Side-chain edits in a minibinder designed against ferrous iron transport protein A

Target, ferrous iron transport protein A from Actinomycetes: MPVPDPAVPPSDPGPVGSPTTGSTEAPGPGPADRLRATAPGTRVVVRSRIVSGFTDTLGELRSCDGTVAVIDTRGGPAQVVVAHVVAMRIVPPPPPRRSQRVPPG

Starting binder, 66 residues: SPYYYYGPFDYDNLGAGQIPWMANILVRAYDYDKKEATALAKKVYEKNGGKPLSLDKFFELVAELA

This is the structural model for those sequences.
């Protein structure tokens, strides 16, 4: 019931999506290692394995001690167990909002 | 019918079924209105040729269209 935060609805609260097919081999560090190397202040989205499936945590990285990352989300700080992270991406700053449309050809 | 999200999508293979998820990312990350975020996510997917895309590509196209 409990969405953690009334300001943002949950995105993927329960079901599991462990993508095994599309990620056969990725050069370089895995997502847990990339999170460990991410500078505090960076906005990230992180998918973590949990008991009931997966959850996505989105926010600004506050700290990571190698075992636990603290991410400042809209619902407050969230603790992410780094060893459970299965995906991680940088979230760029929002683009300037513009009311531009490509005219039809 | 509503989308489902239990399956094995990852951040590098976002298909049409993930349009609502991508819209929620825009709401949470950029504080967009949900209906506008959904419309934008659909436009991004169409601009990508109606094919699956990575989250990095998604943000790239959002910046082009926003």
């Amino acid at each position: 019931m409990p969405v953690p935060d009334p300001a943002v609805p949950p995105s993927d609260p329960g079901p599991v999506g462990s993508p095994t097919t599309g990620s056969t081999e990725a050069p370089g560090p895995g997502p847990a290692d990339r999170l460990r190397a991410t500078a505090p202040g960076t906005r990230v989205v992180v998918r973590s394995r949990i008991v009931s499936g997966f959850t996505d945590t989105l926010g600004e990285l506050r700290s990571c001690d190698g075992t636990v990352a603290v991410i400042d989300t809209r619902g407050g700080p969230a603790q992410v167990v780094v060893a459970h992270v299965v995906a991680m991406r940088i979230v760029p700053p929002p683009p300037p909002r513009r009311s531009q449309r490509v005219p039809p050809g | 019918s509503p989308y489902y999200y239990y399956g094995p999508f990852d951040y590098d293979n976002l298909g049409a079924g993930q349009i609502p998820w991508m819209a929620n990312i825009l709401v949470r990350a950029y504080d967009y209105d949900k209906k506008e975020a959904t419309a934008l996510a659909k436009k991004v997917y169409e601009k990508n040729g109606g094919k699956p895309l990575s989250l990095d590509k998604f943000f790239e196209l959002v910046a082009e269209l926003a």

The site comprised target strands carrying V45, R47, D56, L58 and R89, a loop bearing R74, and a proline-rich stretch from P92 to P96 followed by R97. Binder Y11 lay against the strands, the first helix covered target L58, and binder Y30 and F59 met the prolines. Nothing was measured in the laboratory: all structures were modelled, and each effect was judged by computation. The starting binder served as the first lead.

1. The edits were P to N at position 8 and R to Q at position 28. P8 had no stable contact, while R28 lay against target L58 and hydrogen-bonded to the backbone of target D56. Predicted affinity rose, and this candidate became the current lead. The binder shifted, placing Q28 against target R74, while N8 remained free. Removing a positive charge near that arginine may have helped, although neither edit was tested alone.

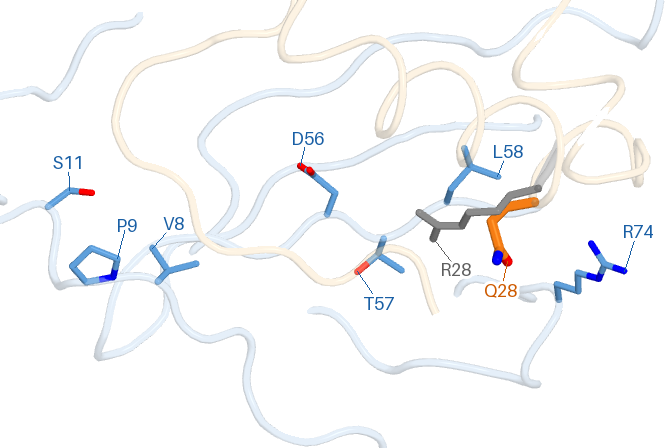
R to Q at position 28 is shown near target D56, L58 and R74, with the old side chain gray, the new one orange and target residues blue. These views use one predicted model apiece and draw its polar contacts as dashes; the discussion ignores those that don't recur across predictions.

2. This candidate changed P to N at position 2, which had no lasting contact, and Q to E at position 28, which touched target R74. The predicted effect was negative. N2 grazed target T55 and D56, and E28 stayed against R74 without forming a salt bridge. These contacts did not explain the decline.

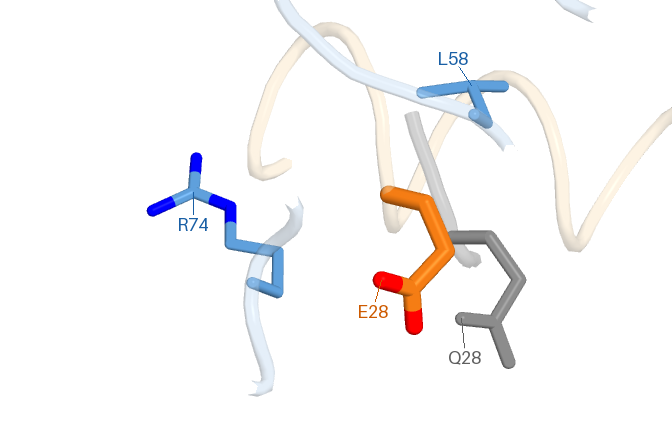
Q to E at position 28 is shown with target L58 and R74.

3. The edits were Y to R at position 3, E to Q at position 36 and A to T at position 66. In the current lead, Y3 brushed target P6, E36 had no stable partner, and A66 rested on target P95. Predicted affinity fell. In a shifted pose, R3 grazed target S52, and Q36 and T66 made no lasting contact. Losing the packing on P95 may have contributed.

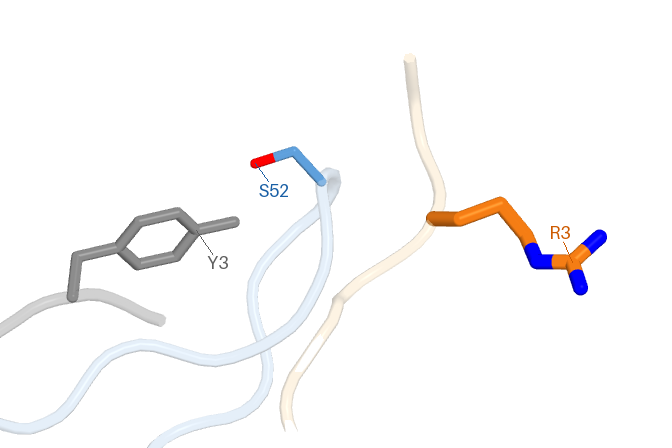
Y to R at position 3 is shown near target S52, with the old binder overlaid on the new pose.

4. P to D at position 2 was combined with A to E at position 16, both at residues without a stable target contact. The pair was expected to reduce affinity. The binder moved, but neither acidic residue found a partner, leaving the cause unclear.

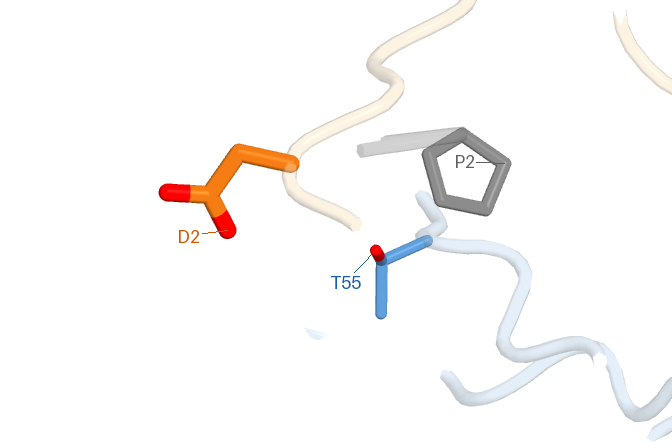
P to D at position 2 is shown near target T55, with the old binder overlaid on the new pose.

5. The edits were F to L at position 9 and W to F at position 21. F9 packed against target R47 and bonded to it through the backbone, and W21 hydrogen-bonded to target D56. The combination was predicted to be helpful and became the current lead. L9 only grazed target R47 and D56, F21 packed against D56, and binder Q28 gained a backbone hydrogen bond to target R74. The smaller ring may have seated the helix better, and the tryptophan's hydrogen bond appeared dispensable.

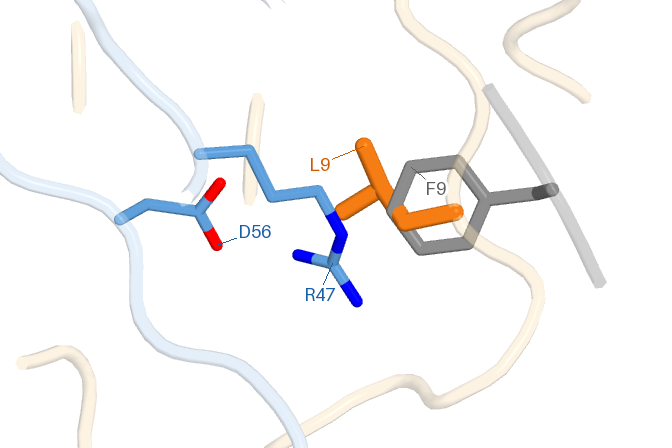
F to L at position 9 is shown with target R47 and D56.

6. This candidate carried Y to R at position 5 and Y to D at position 30. Y5 touched target G53, while Y30 lay along target P92 to P95 and hydrogen-bonded to the P92 backbone. Predicted affinity fell sharply. R5 made no stable contact. D30 gained a salt bridge to target R43 and a backbone bond to target R97, but touched only P94 among the prolines. The pose shifted, and binder Q28 lost its packing on target L58 and its bond to target R74. Aromatic rings stack well on prolines, and the new polar contacts probably could not compensate.

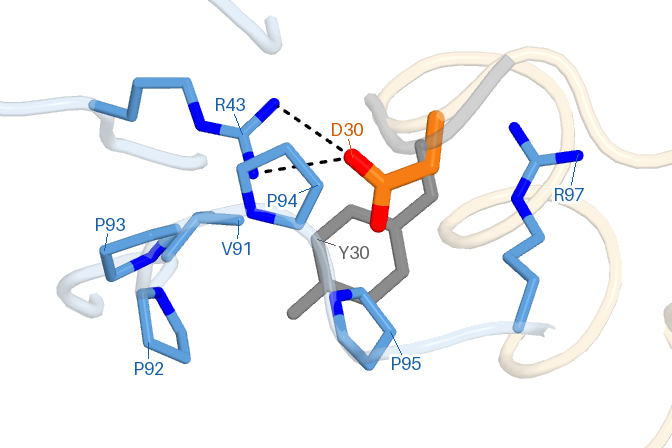
Y to D at position 30 is shown with target R43, V91 to P95 and R97.

7. The edits were Y to E at position 32, which packed against target R97, and F to K at position 59, which covered target V91 and P92. The predicted effect was strongly negative. No reliable binding arrangement emerged. A charge on the nonpolar V91 and P92 patch was a plausible cause, as was losing the ring against R97.

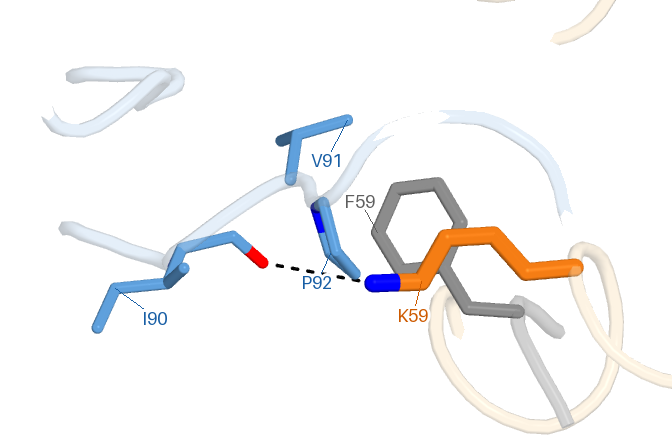
F to K at position 59 is shown with target I90, V91 and P92.

8. The edits were Y to D at position 4, L to F at position 9 and G to D at position 15. Of the old residues, only L9 reached the target, lightly touching R47 and D56. Predicted affinity was essentially unchanged, and the current lead was retained. In a shifted pose, F9 recovered its packing and backbone bond with target R47, while both aspartates remained free. Position 9 seemed to accept either hydrophobic residue.

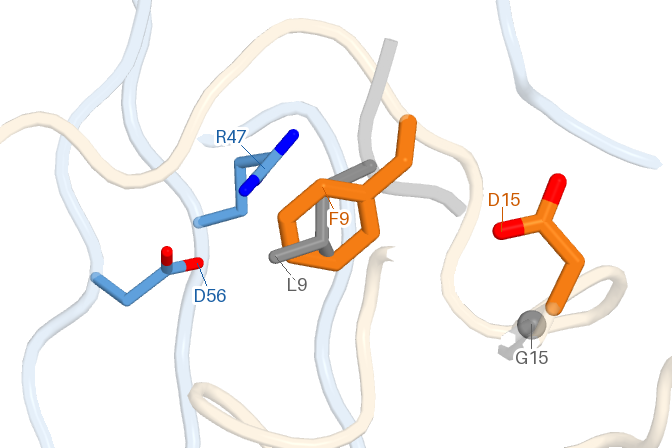
L to F at position 9 and G to D at position 15 are shown with target R47 and D56.

9. This candidate combined Y to L at position 4, G to S at position 7 and Y to D at position 30. Y4 had no stable partner, G7 brushed target R47, and Y30 lined the target prolines. The edits were predicted to be harmful. L4 remained free, and S7 grazed target R47 and F54. D30 again paired with target R43 and packed only against P94, while the shift pulled binder Q28 off target L58 and R74. As in candidate 6, lost proline packing was the likely cost.

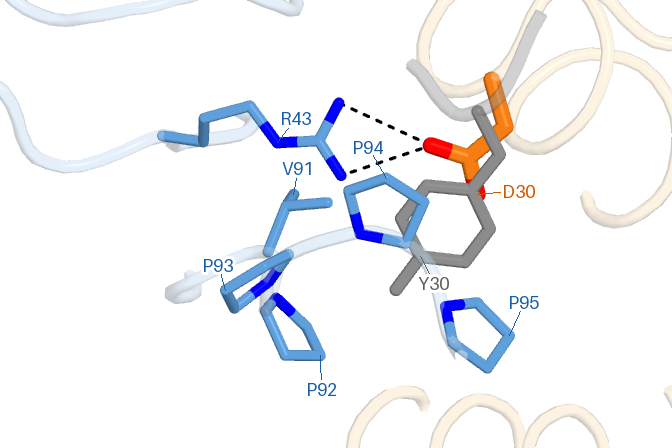
Y to D at position 30 is shown with target R43 and V91 to P95.

10. S to Q at position 1, which had no lasting contact, accompanied Y to L at position 30, which lay along the target prolines. The candidate was expected to reduce affinity greatly. Q1 stayed free, and L30 touched target V91 and P94 without the hydrogen bond to P92. The binder moved, and its Q28 lost the bond to target R74. Hydrophobicity alone appeared insufficient at position 30.

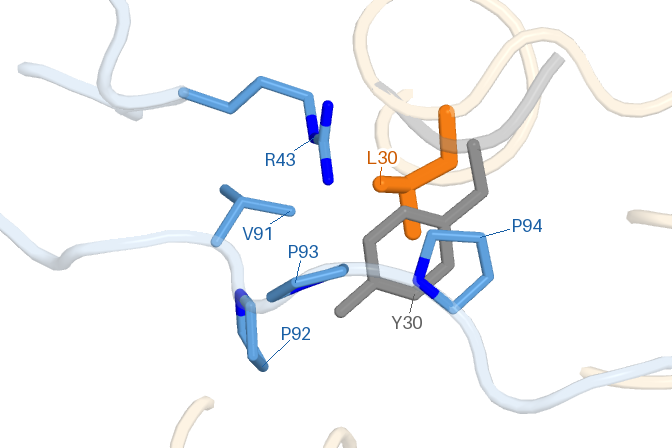
Y to L at position 30 is shown with target R43 and V91 to P94, with the old binder overlaid on the new pose.

11. The edits were Y to H at position 5, L to F at position 9 and D to S at position 10. Y5 touched target G53, L9 brushed target R47 and D56, and D10 had no stable partner. This set was expected to enhance affinity and became the current lead. H5 packed against target T55 and F9 against target R47, while S10 stayed free. As the pose changed, binder P2 reached target T73 and A78 and binder Y3 reached A78, although Q28 lost its bond to target R74. Closer engagement of the binder's N-terminus probably accounted for the gain, which could not be assigned to one edit.

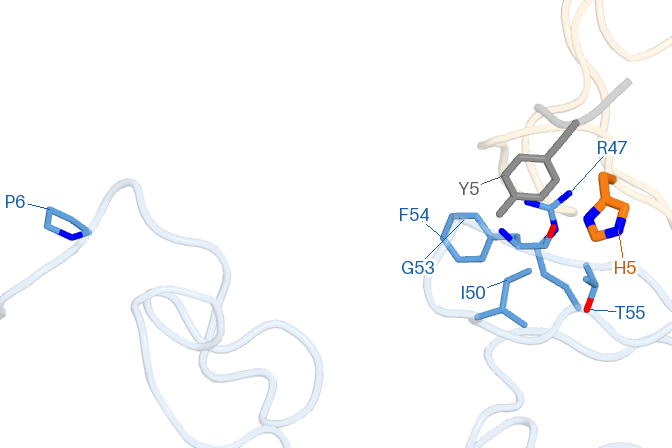
Y to H at position 5 is shown with target R47, G53, F54 and T55.

12. The edits were Y to P at position 4 and F to A at position 59. Y4 now shared a backbone hydrogen bond with target D56, and F59 covered target V91 and P92. Predicted affinity fell steeply. The complex could not be modelled with confidence. Proline lacks a backbone hydrogen-bond donor and alanine covers little surface, so either edit could have been responsible.

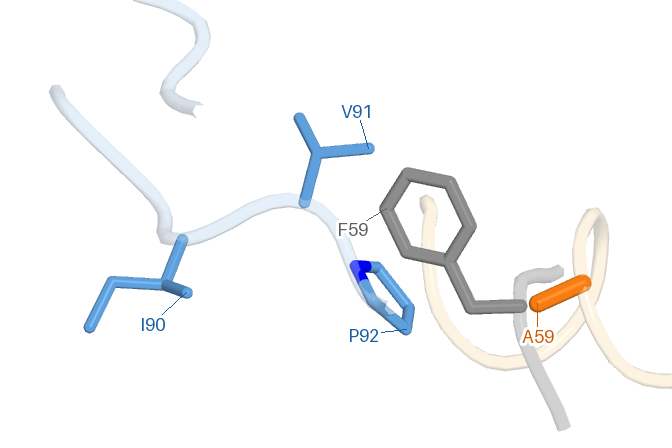
F to A at position 59 is shown with target I90, V91 and P92.

13. Y to N at position 4, whose backbone bonded to target D56, was paired with Y to L at position 30, which contacted target V91 to P95. The pair was predicted to be very harmful. No dependable pose was found. Because asparagine can still make backbone bonds, and given candidate 10, the leucine was the stronger suspect.

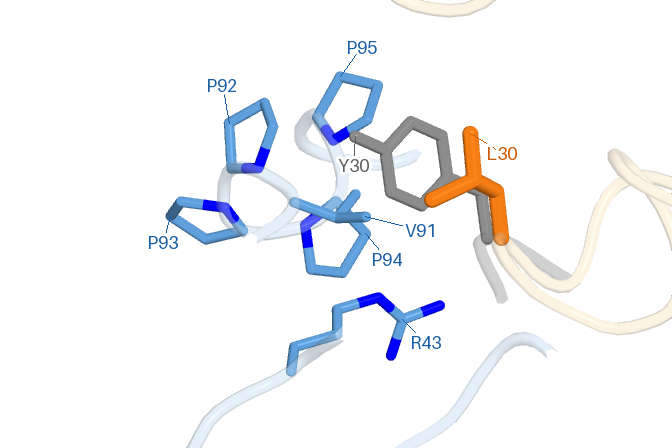
Y to L at position 30 is shown with target R43 and V91 to P95.

14. This candidate changed F to I at position 9 and Y to S at position 11. F9 rested on target R47. Y11 packed against target V45, V46, R47, A87 and R89, and hydrogen-bonded to target D56 and the R47 backbone. A large fall in affinity was predicted. The binder's placement became uncertain. Since position 9 had tolerated leucine, the likelier cause was serine's inability to fill the space left by Y11.

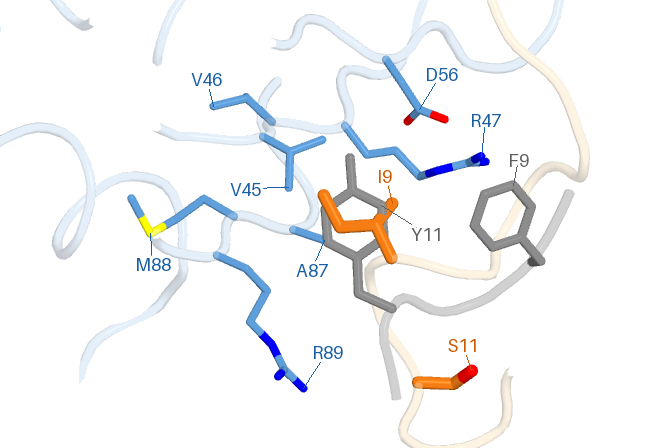
Y to S at position 11 and F to I at position 9 are shown with target V45 to R47, D56 and A87 to R89.

15. The edits were Y to D at position 4 and G to P at position 7, whose backbones bonded to target D56 and R47, respectively. The predicted effect was negative. Both bonds disappeared, P7 only grazed target R47 and F54, and the shifted binder lost packing through P2 and Y3. Proline may have distorted the loop. Aspartate at position 4 had seemed harmless in candidate 8, but that was before this backbone engaged the target.

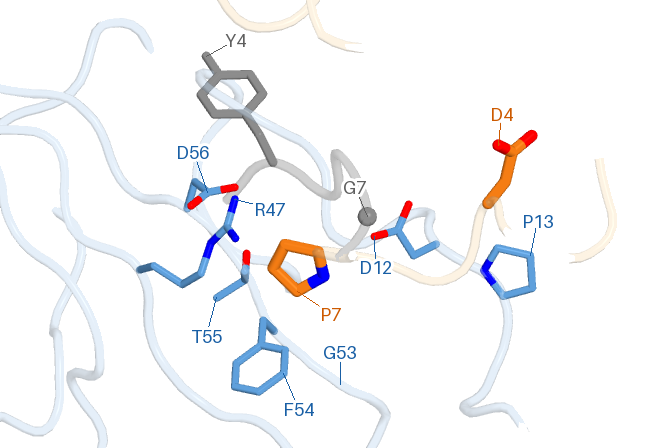
G to P at position 7 and Y to D at position 4 are shown with target R47 and G53 to D56, with the old binder overlaid on the new pose.

16. V to Q at position 27, whose backbone bonded to target R74, accompanied Y to F at position 32, which packed against target R97. Predicted affinity fell. Both contacts survived, but the pose shifted, and binder P2 and Y3 lost packing on target A78, with Y3 also leaving T55. The local contacts did not reveal why.

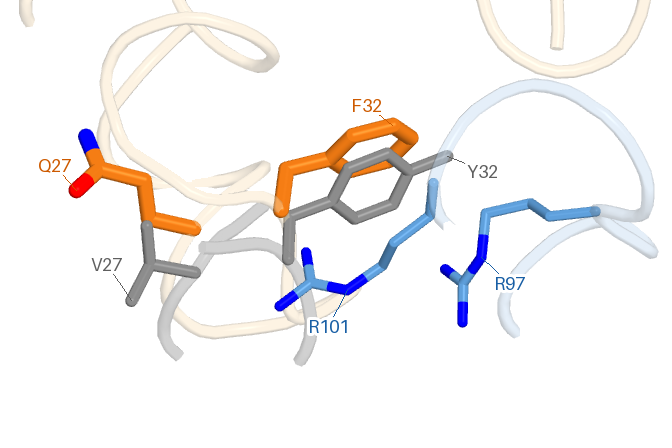
Y to F at position 32 and V to Q at position 27 are shown with target R97 and R101.

17. The edits were F to Y at position 21, which packed against target V45 and D56, and Q to R at position 28, which lay on target L58. They were expected to reduce affinity substantially. Y21 hydrogen-bonded to target D56 but left V45, and R28 bonded to the D56 backbone while staying on L58. Binder P2 and Y3 lost packing as the pose moved. The added bonds may have favored an arrangement that suited the N-terminus poorly.

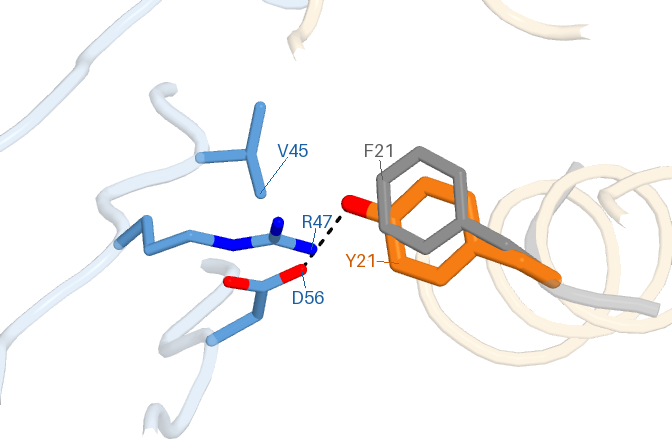
F to Y at position 21 is shown with target V45, R47 and D56, with the old binder overlaid on the new pose.

18. This candidate carried Y to W at position 11, N to L at position 24 and F to M at position 59. Y11 packed and hydrogen-bonded against the target strands, N24 brushed target L58, and F59 covered target V91 and P92. The predicted effect was strongly negative. L24 and M59 kept their predecessors' contacts, whereas W11 packed broadly but made neither of the tyrosine's hydrogen bonds. The pose shifted, separating binder Y3 and H5 from target T55 and breaking the bond from binder G7 to target R47. Extra bulk probably could not substitute for the hydroxyl.

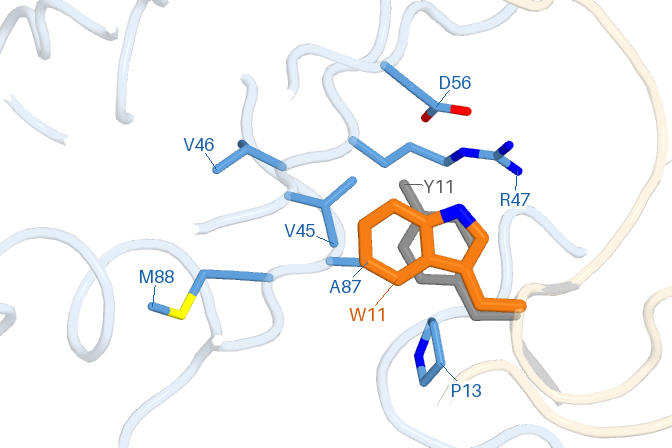
Y to W at position 11 is shown with target V45 to R47, D56, A87 and M88, with the old binder overlaid on the new pose.

19. The edits were Y to F at position 6, which brushed target R47 and D56, and D to V at position 31, which formed a salt bridge with target R74. They were predicted to be harmless but of no benefit, and the current lead stood. F6 grazed target D56, and V31 grazed target R74 and R97. Binder F21 and Y30 lost contact with target V45 and V91, respectively. The salt bridge appeared to contribute little.

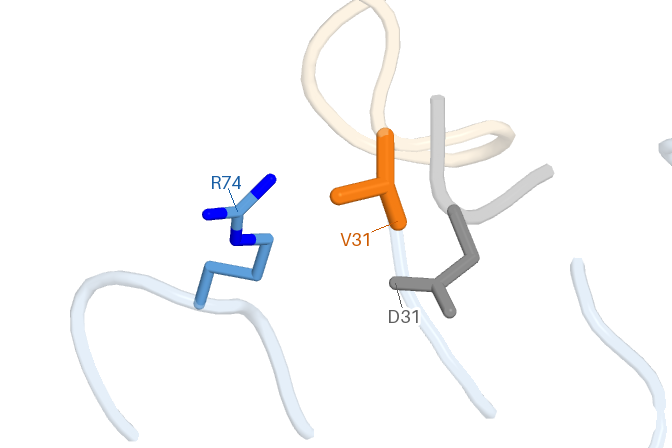
D to V at position 31 is shown with target R74.

Candidate 11 was the best overall, with a confidently modelled interface and much higher predicted affinity than the starting binder. It retained H5, N8, S10, F21 and Q28, with position 9 restored to F.

Final binder: SPYYHYGNFSYDNLGAGQIPFMANILVQAYDYDKKEATALAKKVYEKNGGKPLSLDKFFELVAELA

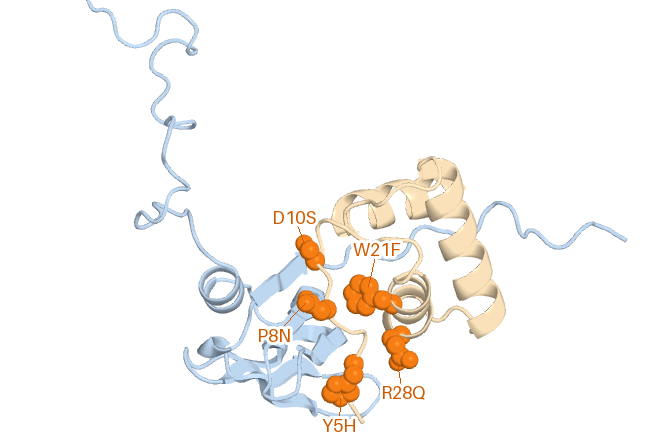
The final complex is shown with the target pale blue, the binder pale orange and side chains differing from the start as orange spheres.

Although edits were always tested in groups, the predictions favored tyrosine at binder position 11, packing on the target strands and bonding to R47 and D56, and tyrosine at position 30, lining the target prolines. They also favored F59 over target V91 and P92, F21 against target V45 and D56, and a neutral Q28 beside target L58. The binder's N-terminal loop did best lying along target T55 and A78, with H5 in place and backbone bonds from positions 4 and 7. Position 9 accepted F or L, and position 31 did not appear to need its charge. The predictions disfavored replacing Y11, Y30 or F59, introducing proline at position 4 or 7, and trading aromatic packing for a salt bridge.